Mutating an antibody Fv against a Bacteroidales cupin domain protein

The target is a cupin domain protein from Bacteroidales: MIHKNLSDIIPQLTSHGCGEKRVLMNKDDTDTDMTQVAVTQLKAGECVEEHAHNTMEEIFFVLEGQLKMTIDGHETACTENDFIHIKARTRHGLKAMSDIRLMTMGCAVKKNAEK

The starting Fv, with VH and VL each numbered sequentially, is: VH: EVQLQESGPSLVKPSQTLSLTCSVTGDIDDDFYLSWIRKFPGNKLEYMGYISYDGGAYYHPSLKSRISITRDTSKNQYYLQLNSVTTEDTATYYCASFAKAVWGAGTTVTVSS VL: DIVLTQSPATLSVTPGDSVSLSCRASQSISSFLHWYQQKSHESPRLLIKYASTLESGIPSRFSGSGSGTDFTLSINSVETEDFGMYFCQQSSSSPLTFGGGTKLEIK

Structure prediction before any mutation:
């Protein structure tokens, strides 16, 4: 069992270098195909350029604030309590319209579906 | 563990294109972003931009008209091109991963006639 | 762009001294401030992230404090391997920006 308080988690730099990420669980913490559960913070005006993950799905849950997500080139306004599921190979980016907090979760796609 | 190494010419003439390569070794996933940073004479650091695994790039606004960051995933190589260089582009160029907290050793480029 | 101003530009000390390096931001960056060390002929090394969090593998004589616009890197009992350049970097807003650096040199 993992029981953590977010305020006790050591923050990590994000891949794009802005904001912070606090990792609650990574792939070494589980026997499943989950890759990461984290909370990410960005300041108003920050953006993540469109990108895709070939081997992973992502889930976002908006904990606080407003953002615009771009999904395969289409913008969607998102707000507190919105749930967003991004399948592997789907291009997505975001722009923080306010200070935001997001729960992010990754799950690896199955390499081989023999079972 | 991830390792980064810059390579390319040490001397480039004004008005030409500066082209650098960052070779990446070690385990990366498709959430890997590669950033370019340069350090001028006098120790001023400038963030230049990044590229995501699938090729999405961000460029510093002051460089946006001259810069291109690309990659070749089959070679695990990332590329920086800076067009129309001047002597003011003389710097040590680094590639880095912020999430991995890893920087390359840097490669010094002089722009001179 | 957020301007980070580091002071002093150069700090001359004897090994064993304790020192503090300053970084000031042109606007609030909360705690989104990081400290790097760069020794001669080496790549930058992350020391402190998010103002006060020590990076894994960094000696405990390094510490950071501050929030908002005023930040401090402290080195308790400087060792000979600590001489070099120190940079602060903000990650609150794009573009990412760096301070002008403080050179820590032997007296």
């Amino acid at each position: 069992m993992i029981h953590k308080n977010l305020s006790d988690i050591i923050p990590q730099l994000t891949s794009h270098g802005c904001g912070e990420k606090r990792v609650l669980m990574n792939k070494d913490d589980t026997d499943t195909d989950m890759t990461q559960v984290a909370v990410t913070q960005l300041k108003a005006g920050e953006c993540v350029e469109e990108h895709a993950h070939n081997t992973m799905e992502e889930i976002f849950f908006v904990l606080e604030g407003q953002l615009k997500m771009t999904i395969d080139g289409h913008e969607t306004a998102c707000t507190e309590n919105d749930f967003i599921h991004i399948k592997a190979r789907t291009r997505h980016g975001l722009k923080a319209m306010s200070d935001i907090r997001l729960m992010t979760m990754g799950c690896a796609v199955k390499k081989n579906a023999e079972k | 563990e991830v390792q980064l190494q810059e390579s390319g010419p040490s001397l480039v003439k004004p008005s030409q294109t500066l082209s650098l390569t960052c070779s990446v070794t070690g385990d990366i996933d498709d959430d890997f972003y590669l950033s370019w940073i340069r350090k001028f004479p006098g120790n001023k650091l400038e963030y230049m931009g990044y590229i995501s695994y699938d090729g999405g790039a961000y460029y510093h606004p002051s460089l946006k008209s001259r810069i291109s960051i690309t990659r070749d995933t089959s070679k695990n190589q990332y590329y920086l091109q800076l067009n129309s260089v001047t002597t003011e582009d003389t710097a040590t160029y680094y590639c880095a991963s912020f999430a991995k907290a890893v920087w390359g050793a840097g490669t010094t480029v002089t722009v001179s006639s | 762009d957020i301007v980070l101003t580091q002071s002093p530009a150069t700090l001359s000390v004897t090994p064993g001294d304790s020192v503090s390096l300053s970084c000031r931001a042109s606007q609030s960056i909360s705690s989104f401030l990081h400290w790097y060390q760069q020794k001669s002929h080496e790549s930058p090394r992350l020391l402190i992230k998010y103002a006060s969090t020590l990076e894994s593998g960094i000696p405990s004589r390094f510490s950071g404090s501050g929030s908002g616009t005023d930040f401090t890197l402290s080195i308790n009992s400087v060792e000979t391997e600590d001489f070099g350049m120190y940079f602060c970097q903000q990650s609150s807003s794009s573009p990412l920006t760096f301070g002008g650096g403080t050179k820590l040199e032997i007296k």

All structures and effects on binding described here are computed, not measured.

The first design combines VH S52D with VL S94V, and it ranks far lower than the start. VL S94 hydrogen-bonds to target E46 through both backbone and side chain, while VH S52 only grazes target H51. The mutant cannot be placed reliably, so the cause is uncertain, although valine lacks the hydroxyl that serine offers E46. The starting Fv remains the current lead.

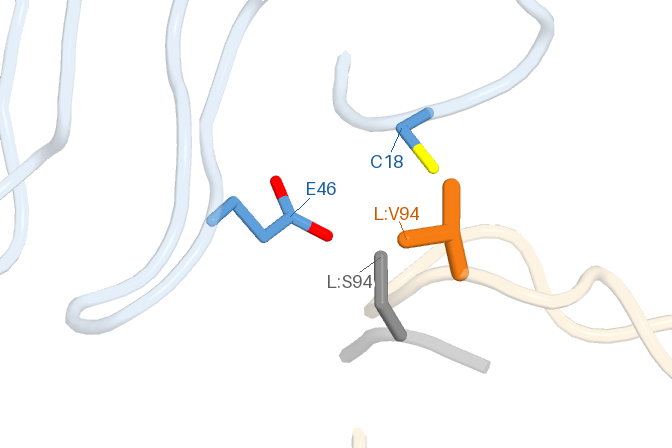
VL S94V beside target C18 and E46, with the old side chain in gray, the new one in orange and target residues in blue. Here and below, any dashes link polar atoms that lie close in one sampled model; the text follows the consensus of the predictions, so the two can differ.

With VH D30E and VL S94K, the modelled interface improves. The longer VH E30 keeps hydrogen bonds to target N54 and T55 and now packs against both, though it no longer bonds to H53. VL K94 retains the backbone bond to target E46, lies against C18 and E46, and bonds to the backbone of C47. Neighboring VL S93 trades its bond to E46 for packing. Extra reach may help at either site, and both mutations are carried forward.

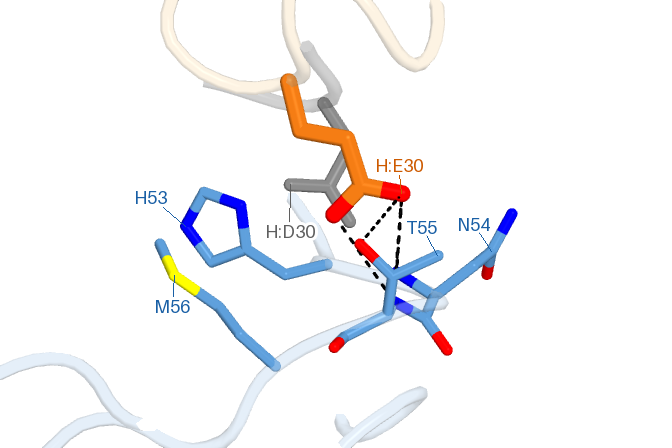
VH D30E with target H53, N54, T55 and M56.

The pair VH E30R and VL S91T is predicted to weaken binding greatly, and no dependable complex emerges. VH E30 accepts hydrogen bonds from the backbone of target N54 and T55, a role that arginine's side chain cannot fill. VL S91 bonds backbone to backbone with target G19, where a branched threonine might crowd the approach. Either could be responsible.

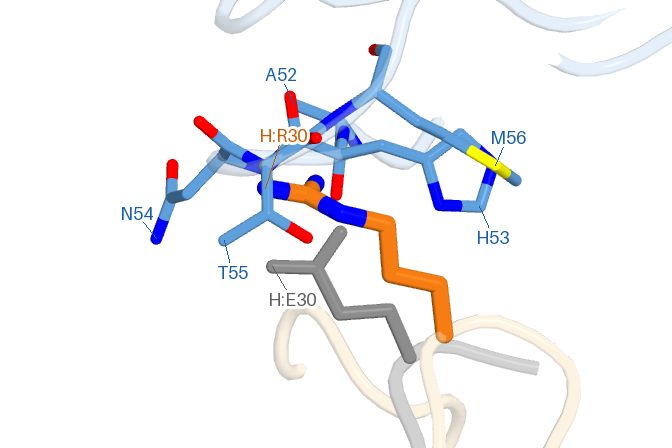
VH E30R, superimposed on the earlier design's pose, near target residues A52 to M56.

Next come VL S30R, S92R and L96I, which make a poorer predicted binder. VL R30 loses the serine's hydrogen bond to target K43. VL R92 forms a salt bridge with target D99 but brings its positive charge close to K43, and VL F32 no longer packs against that lysine. VL I96 meets target G17 as leucine did. Charge repulsion around K43 plausibly outweighs the new salt bridge.

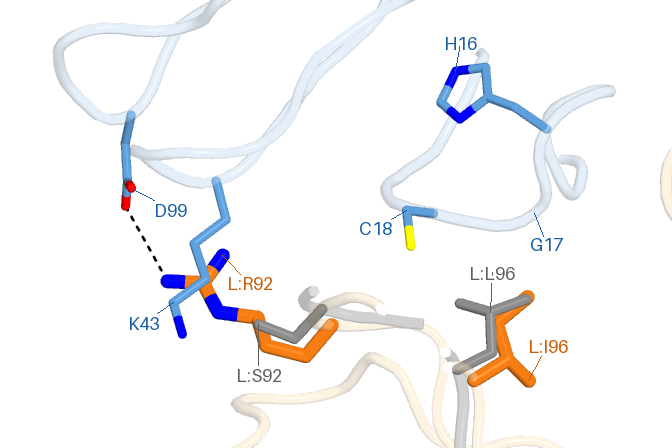
VL S92R and L96I with target H16, G17, C18, K43 and D99.

When VH Y33L and F98K are introduced, the design ranks far lower. In the current lead, VH Y33 rests against target S15 and H16, and VH F98 lightly brushes L13, T14 and G17. The mutant has no trustworthy binding geometry. Losing the tyrosine ring and burying a lysine without a countercharge are both possible causes.

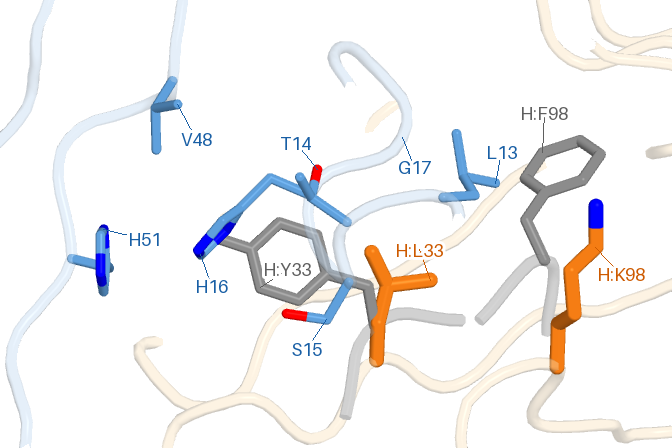
VH Y33L and F98K with target residues L13 to G17, V48 and H51.

A design carrying VH Y33W, VL Y50H and VL S93F is computed to be unfavorable. VH W33 extends its packing to target H51, VL residue 93 shifts from target E46 to K43, and VH D31 gains a salt bridge to target K21. However, VL H50 loses the tyrosine's packing against target L13 and its bonds to the Q12 and G19 backbones, and VH E30 lets go of target N54. The losses appear to count for more than the gains.

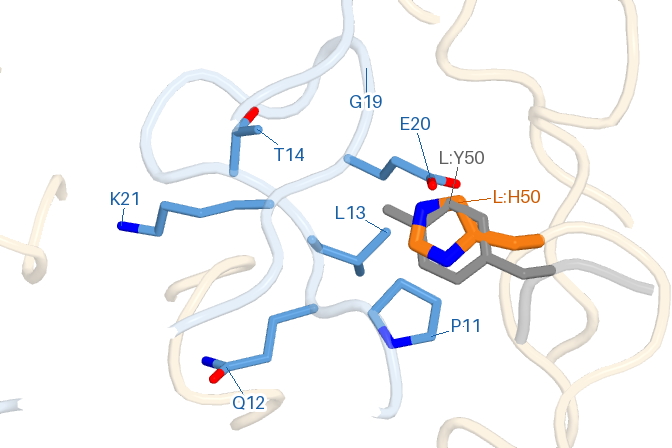
VL Y50H among target residues P11 to T14 and G19 to K21.

VH F98W together with VL K94L leaves the ranking about the same. The tryptophan settles against target G17, which phenylalanine only skimmed. VL L94 keeps the contact with target C18 and the backbone bond to E46, but gives up packing against E46 and the bond to C47. Gain and loss may cancel, and neither mutation is kept.

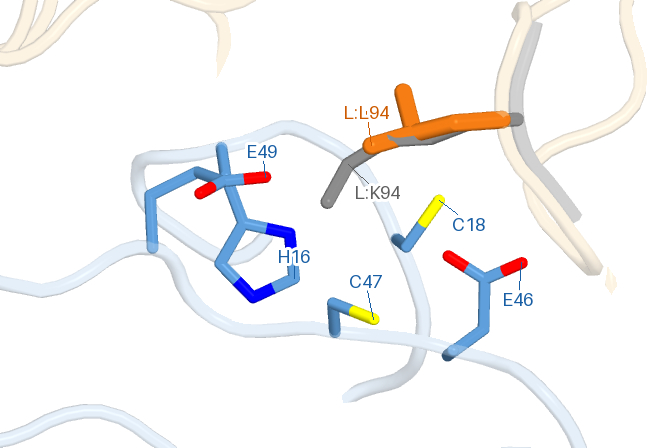
VL K94L with target H16, C18, E46, C47 and E49.

The combination of VH F98L, VL Y50F and VL S93N is a better predicted binder. VL F50 still covers target P11, Q12, L13 and E20 without the tyrosine's hydrogen bonds, suggesting that the ring matters more than the hydroxyl. The amide of VL N93 adds a hydrogen bond to target E46, while VH L98 makes only marginal contact with target L13. Their separate contributions are unknown, and all three enter the current lead.

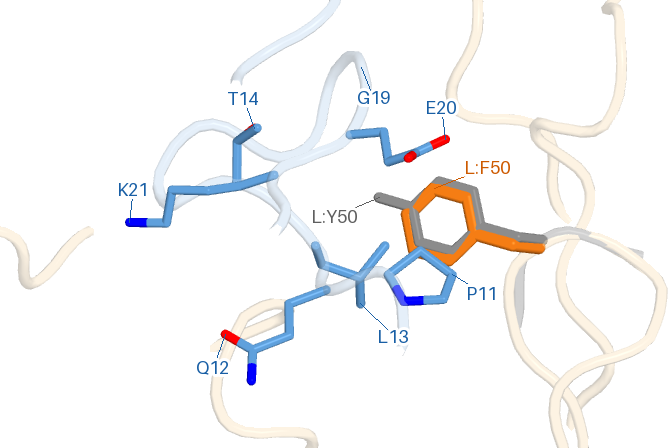
VL Y50F with target residues P11 to T14 and G19 to K21.

After VH L98V and VL F50T, the modelled interface deteriorates sharply. Of the target surface covered by phenylalanine, the small VL T50 reaches only P11, leaving Q12, L13 and E20. VH V98 stays peripheral. New contacts appear nearby, including a bond from VL S31 to target E20, but VL K94 loses a salt bridge that it makes to target E46 in the current lead. The missing aromatic surface is the likeliest explanation.

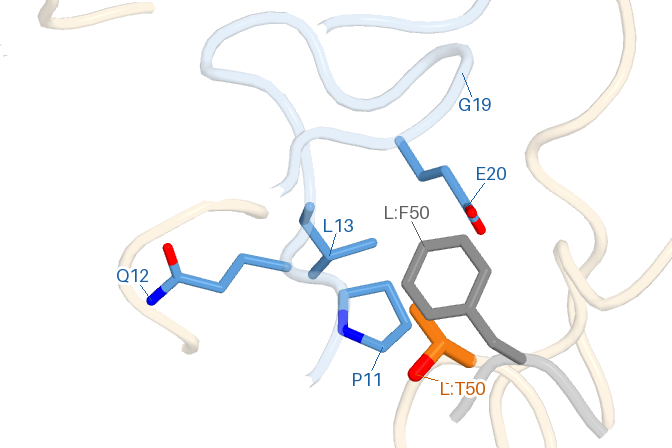
VL F50T beside target P11, Q12, L13, G19 and E20.

Mutations E30N, D31L and D54R, all in VH, give a design that ranks far lower and has no reliable placement. In the current lead, VH E30 bonds to target H53, N54 and T55, the VH D31 backbone bonds to target S15, and VH D54 forms a salt bridge with target R91. Removing these acids together may disrupt that polar network, and VH R54 could repel R91.

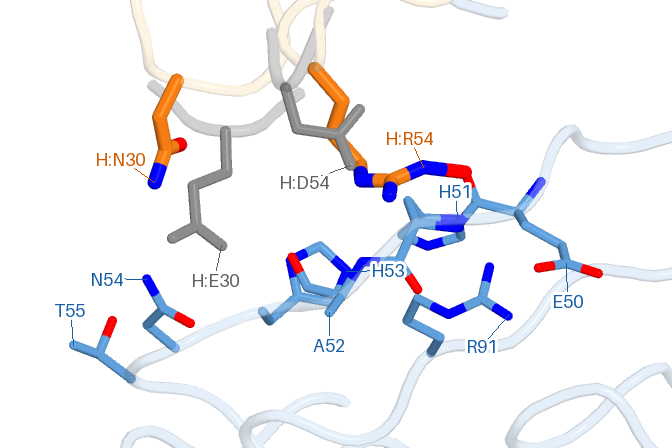
VH D54R and E30N with target residues E50 to T55 and R91.

VH Y33A and VH Y50S together are predicted to weaken binding. VH A33 still touches target S15 but no longer H16. VH Y50 packs against H16 and hydrogen-bonds to target E49, whereas serine makes no lasting contact. VL K94 also loses its salt bridge to target E46. The tyrosines seem to provide a seat for H16 that short side chains cannot supply.

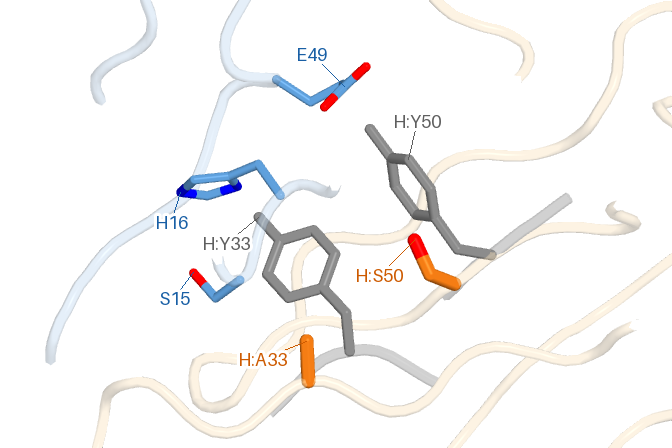
VH Y33A and Y50S with target S15, H16 and E49.

The design with VH A99S, VL F32Y and VL L96E ranks lower. Each new residue keeps its predecessor's contacts: VH S99 grazes target L13 to S15, VL Y32 lies against target G19, E20 and K43, and VL E96 meets target G17. These contacts do not explain the result. Possible costs are a partly buried glutamate and the loss of VL K94's packing and salt bridge with target E46.

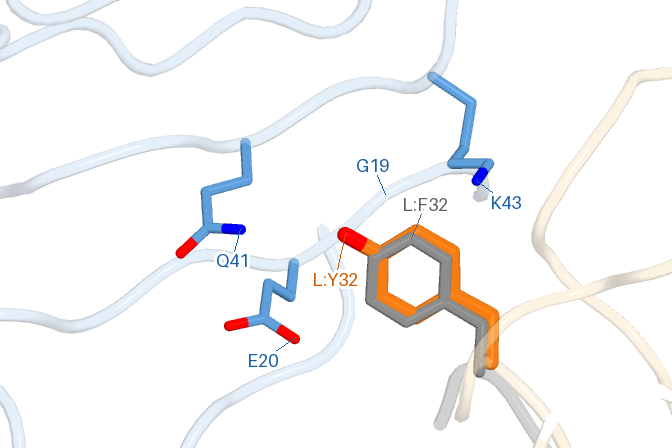
VL F32Y beside target G19, E20, Q41 and K43.

Pairing VH D54L with VL S91G is predicted to strengthen binding. VH L54 keeps the packing against target H51 while giving up the bond to A52 and the salt bridge with R91. VL G91 preserves the backbone bond to target G19, which needs no side chain, and VL K49 gains packing against target L13. Leucine may suit the histidine ring, or glycine may ease the fit, but the contacts do not settle this. Both mutations join the current lead.

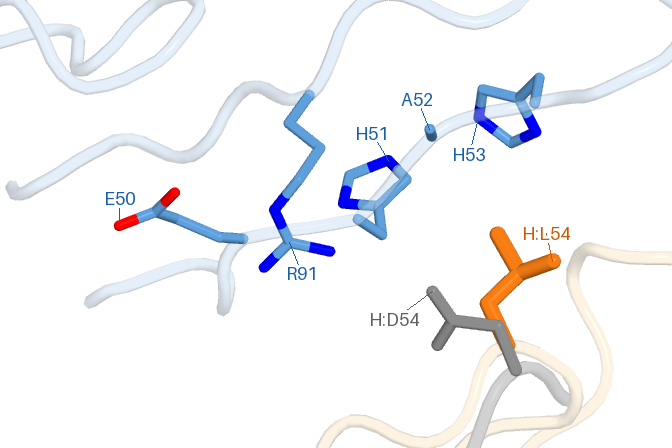
VH D54L with target residues E50 to H53 and R91.

VH Y50R, VH L98I and VL F50L yield a much poorer predicted binder. Local contacts give little warning: VH R50 stays against target H16 and forms a salt bridge with E49, VH I98 remains marginal, and VL L50 touches the same residues as phenylalanine. Elsewhere, VH D31, VL K94 and VL L96 lose contacts with target S15, C18 and G17, respectively. Replacing the aromatic rings may change how this target loop is seated.

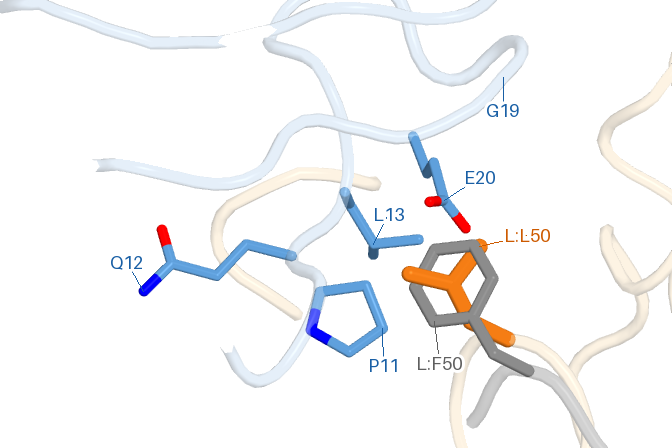
VL F50L with target P11, Q12, L13, G19 and E20.

Introducing VH A99Y and VL F32D is computed to be strongly unfavorable, and the complex cannot be modelled with confidence. Aspartate removes the ring that lies against target G19, E20 and K43, and would put a negative charge near E20. VH A99 already skims target L13 to S15, so tyrosine may be too bulky there.

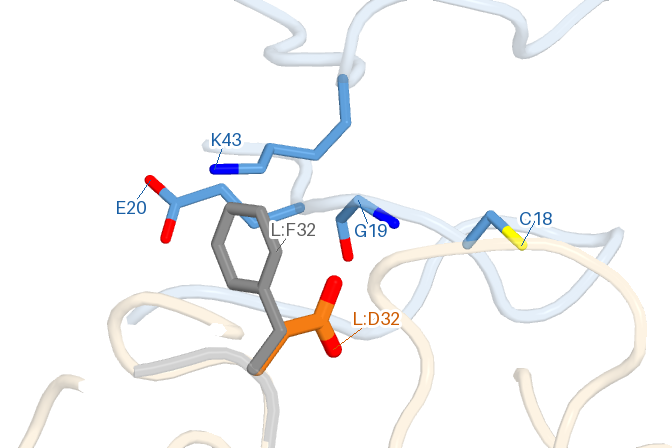
VL F32D, superimposed on the earlier design's pose, near target C18, G19, E20 and K43.

With VH L98I, VL F50Y and VL K94L, the modelled interface deteriorates. The restored VL Y50 regains its bonds to the backbone of target Q12 and G19, and VH I98 changes little. VL L94 loses the salt bridge to target E46 and the bond to C47, while VL N93 loses a bond to target A44. These losses may matter, but VL K94L was tolerated earlier alongside VH F98W, so any cost probably depends on its surroundings.

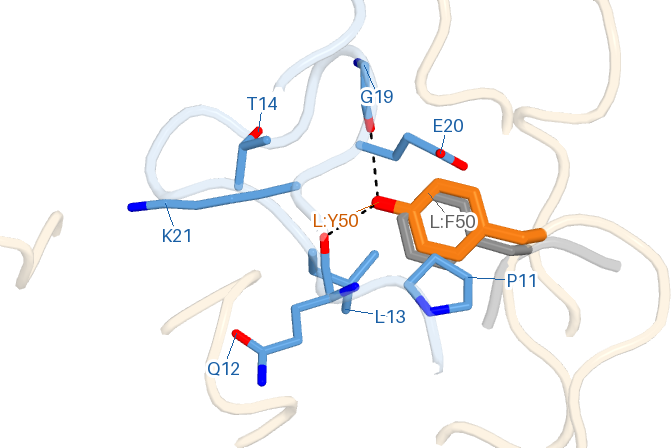
VL F50Y among target residues P11 to T14 and G19 to K21.

A design bearing VH G56V and VL F50P ranks far lower, with no credible bound arrangement. Proline takes away the aromatic surface facing target P11, Q12, L13 and E20, and it restricts the backbone. VH G56 scarcely meets target E49, but valine there could distort the binder's own loop.

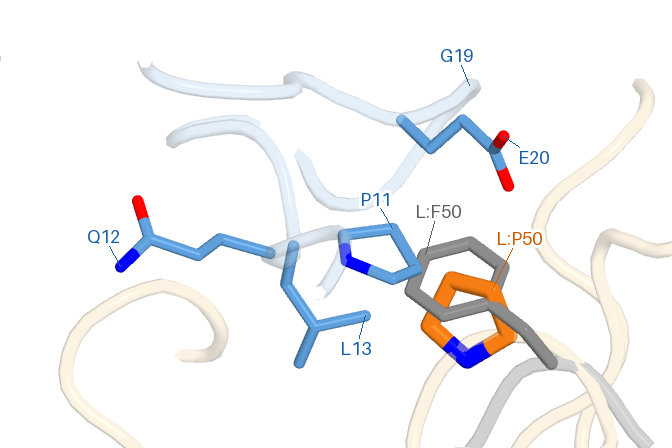
VL F50P beside target P11, Q12, L13, G19 and E20.

VL S30Y and S92N are predicted to weaken binding. Both new side chains pack against target K43, but the hydrogen bond from VL S30 to that lysine disappears, as does the bond from VL N93 to the backbone of target A44. Added bulk around K43 seems a poor exchange for these polar contacts, and the current lead stands.

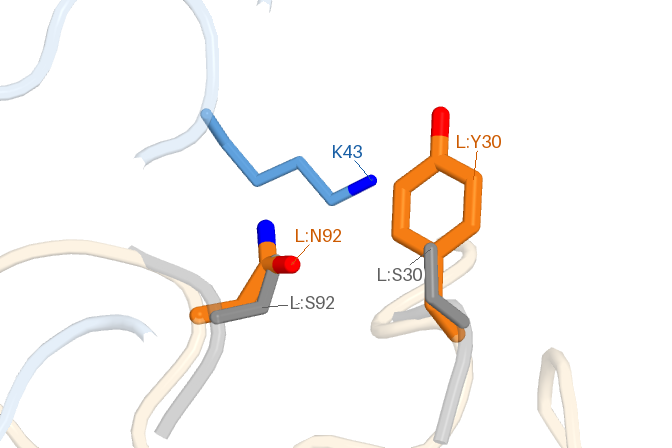
VL S92N and S30Y with target K43.

The best design overall carries VH D30E, D54L and F98L with VL Y50F, S91G, S93N and S94K. It ranks far higher than the start, and its interface is predicted with confidence. Its sequence is: VH: EVQLQESGPSLVKPSQTLSLTCSVTGDIDEDFYLSWIRKFPGNKLEYMGYISYLGGAYYHPSLKSRISITRDTSKNQYYLQLNSVTTEDTATYYCASLAKAVWGAGTTVTVSS VL: DIVLTQSPATLSVTPGDSVSLSCRASQSISSFLHWYQQKSHESPRLLIKFASTLESGIPSRFSGSGSGTDFTLSINSVETEDFGMYFCQQGSNKPLTFGGGTKLEIK

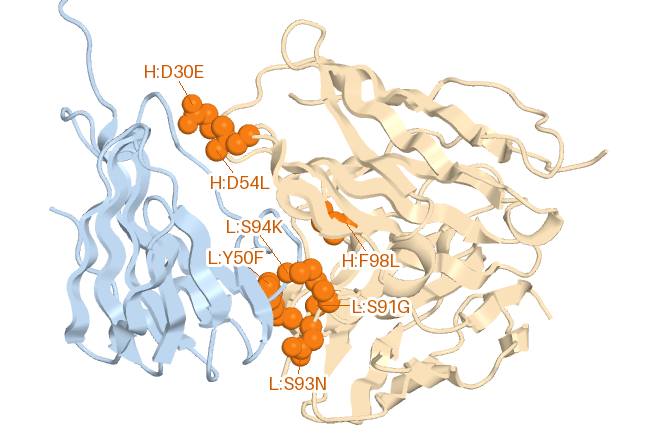
The final complex, with the target in pale blue, the binder in pale orange and side chains that differ from the start as orange spheres.

Because the mutations come in groups, preferences at single positions remain inferences. The predictions favor aromatic rings around the target segment from P11 to E20: phenylalanine at VL 50 against P11, Q12, L13 and E20, phenylalanine at VL 32 against G19 and E20, and tyrosines at VH 33 and VH 50 against H16. Glycine at VL 91 suffices for the backbone bond to target G19. Leucine suits VL 96 by target G17, VH 54 by target H51, and the lightly engaged VH 98.

Around this core, the predictions favor polar side chains of suitable reach: glutamate at VH 30 for target H53 and N54, serine at VL 30 for target K43, and asparagine and lysine at VL 93 and VL 94 for target A44, E46 and C47. They disfavor designs that strip away the core aromatic rings, crowd target K43 with bulk or positive charge, remove the acid at VH 30, or introduce charges at VL 32, VL 96 or VH 98. An extra hydrogen bond or salt bridge does not by itself make a better predicted binder, especially when packing around the target loop is lost.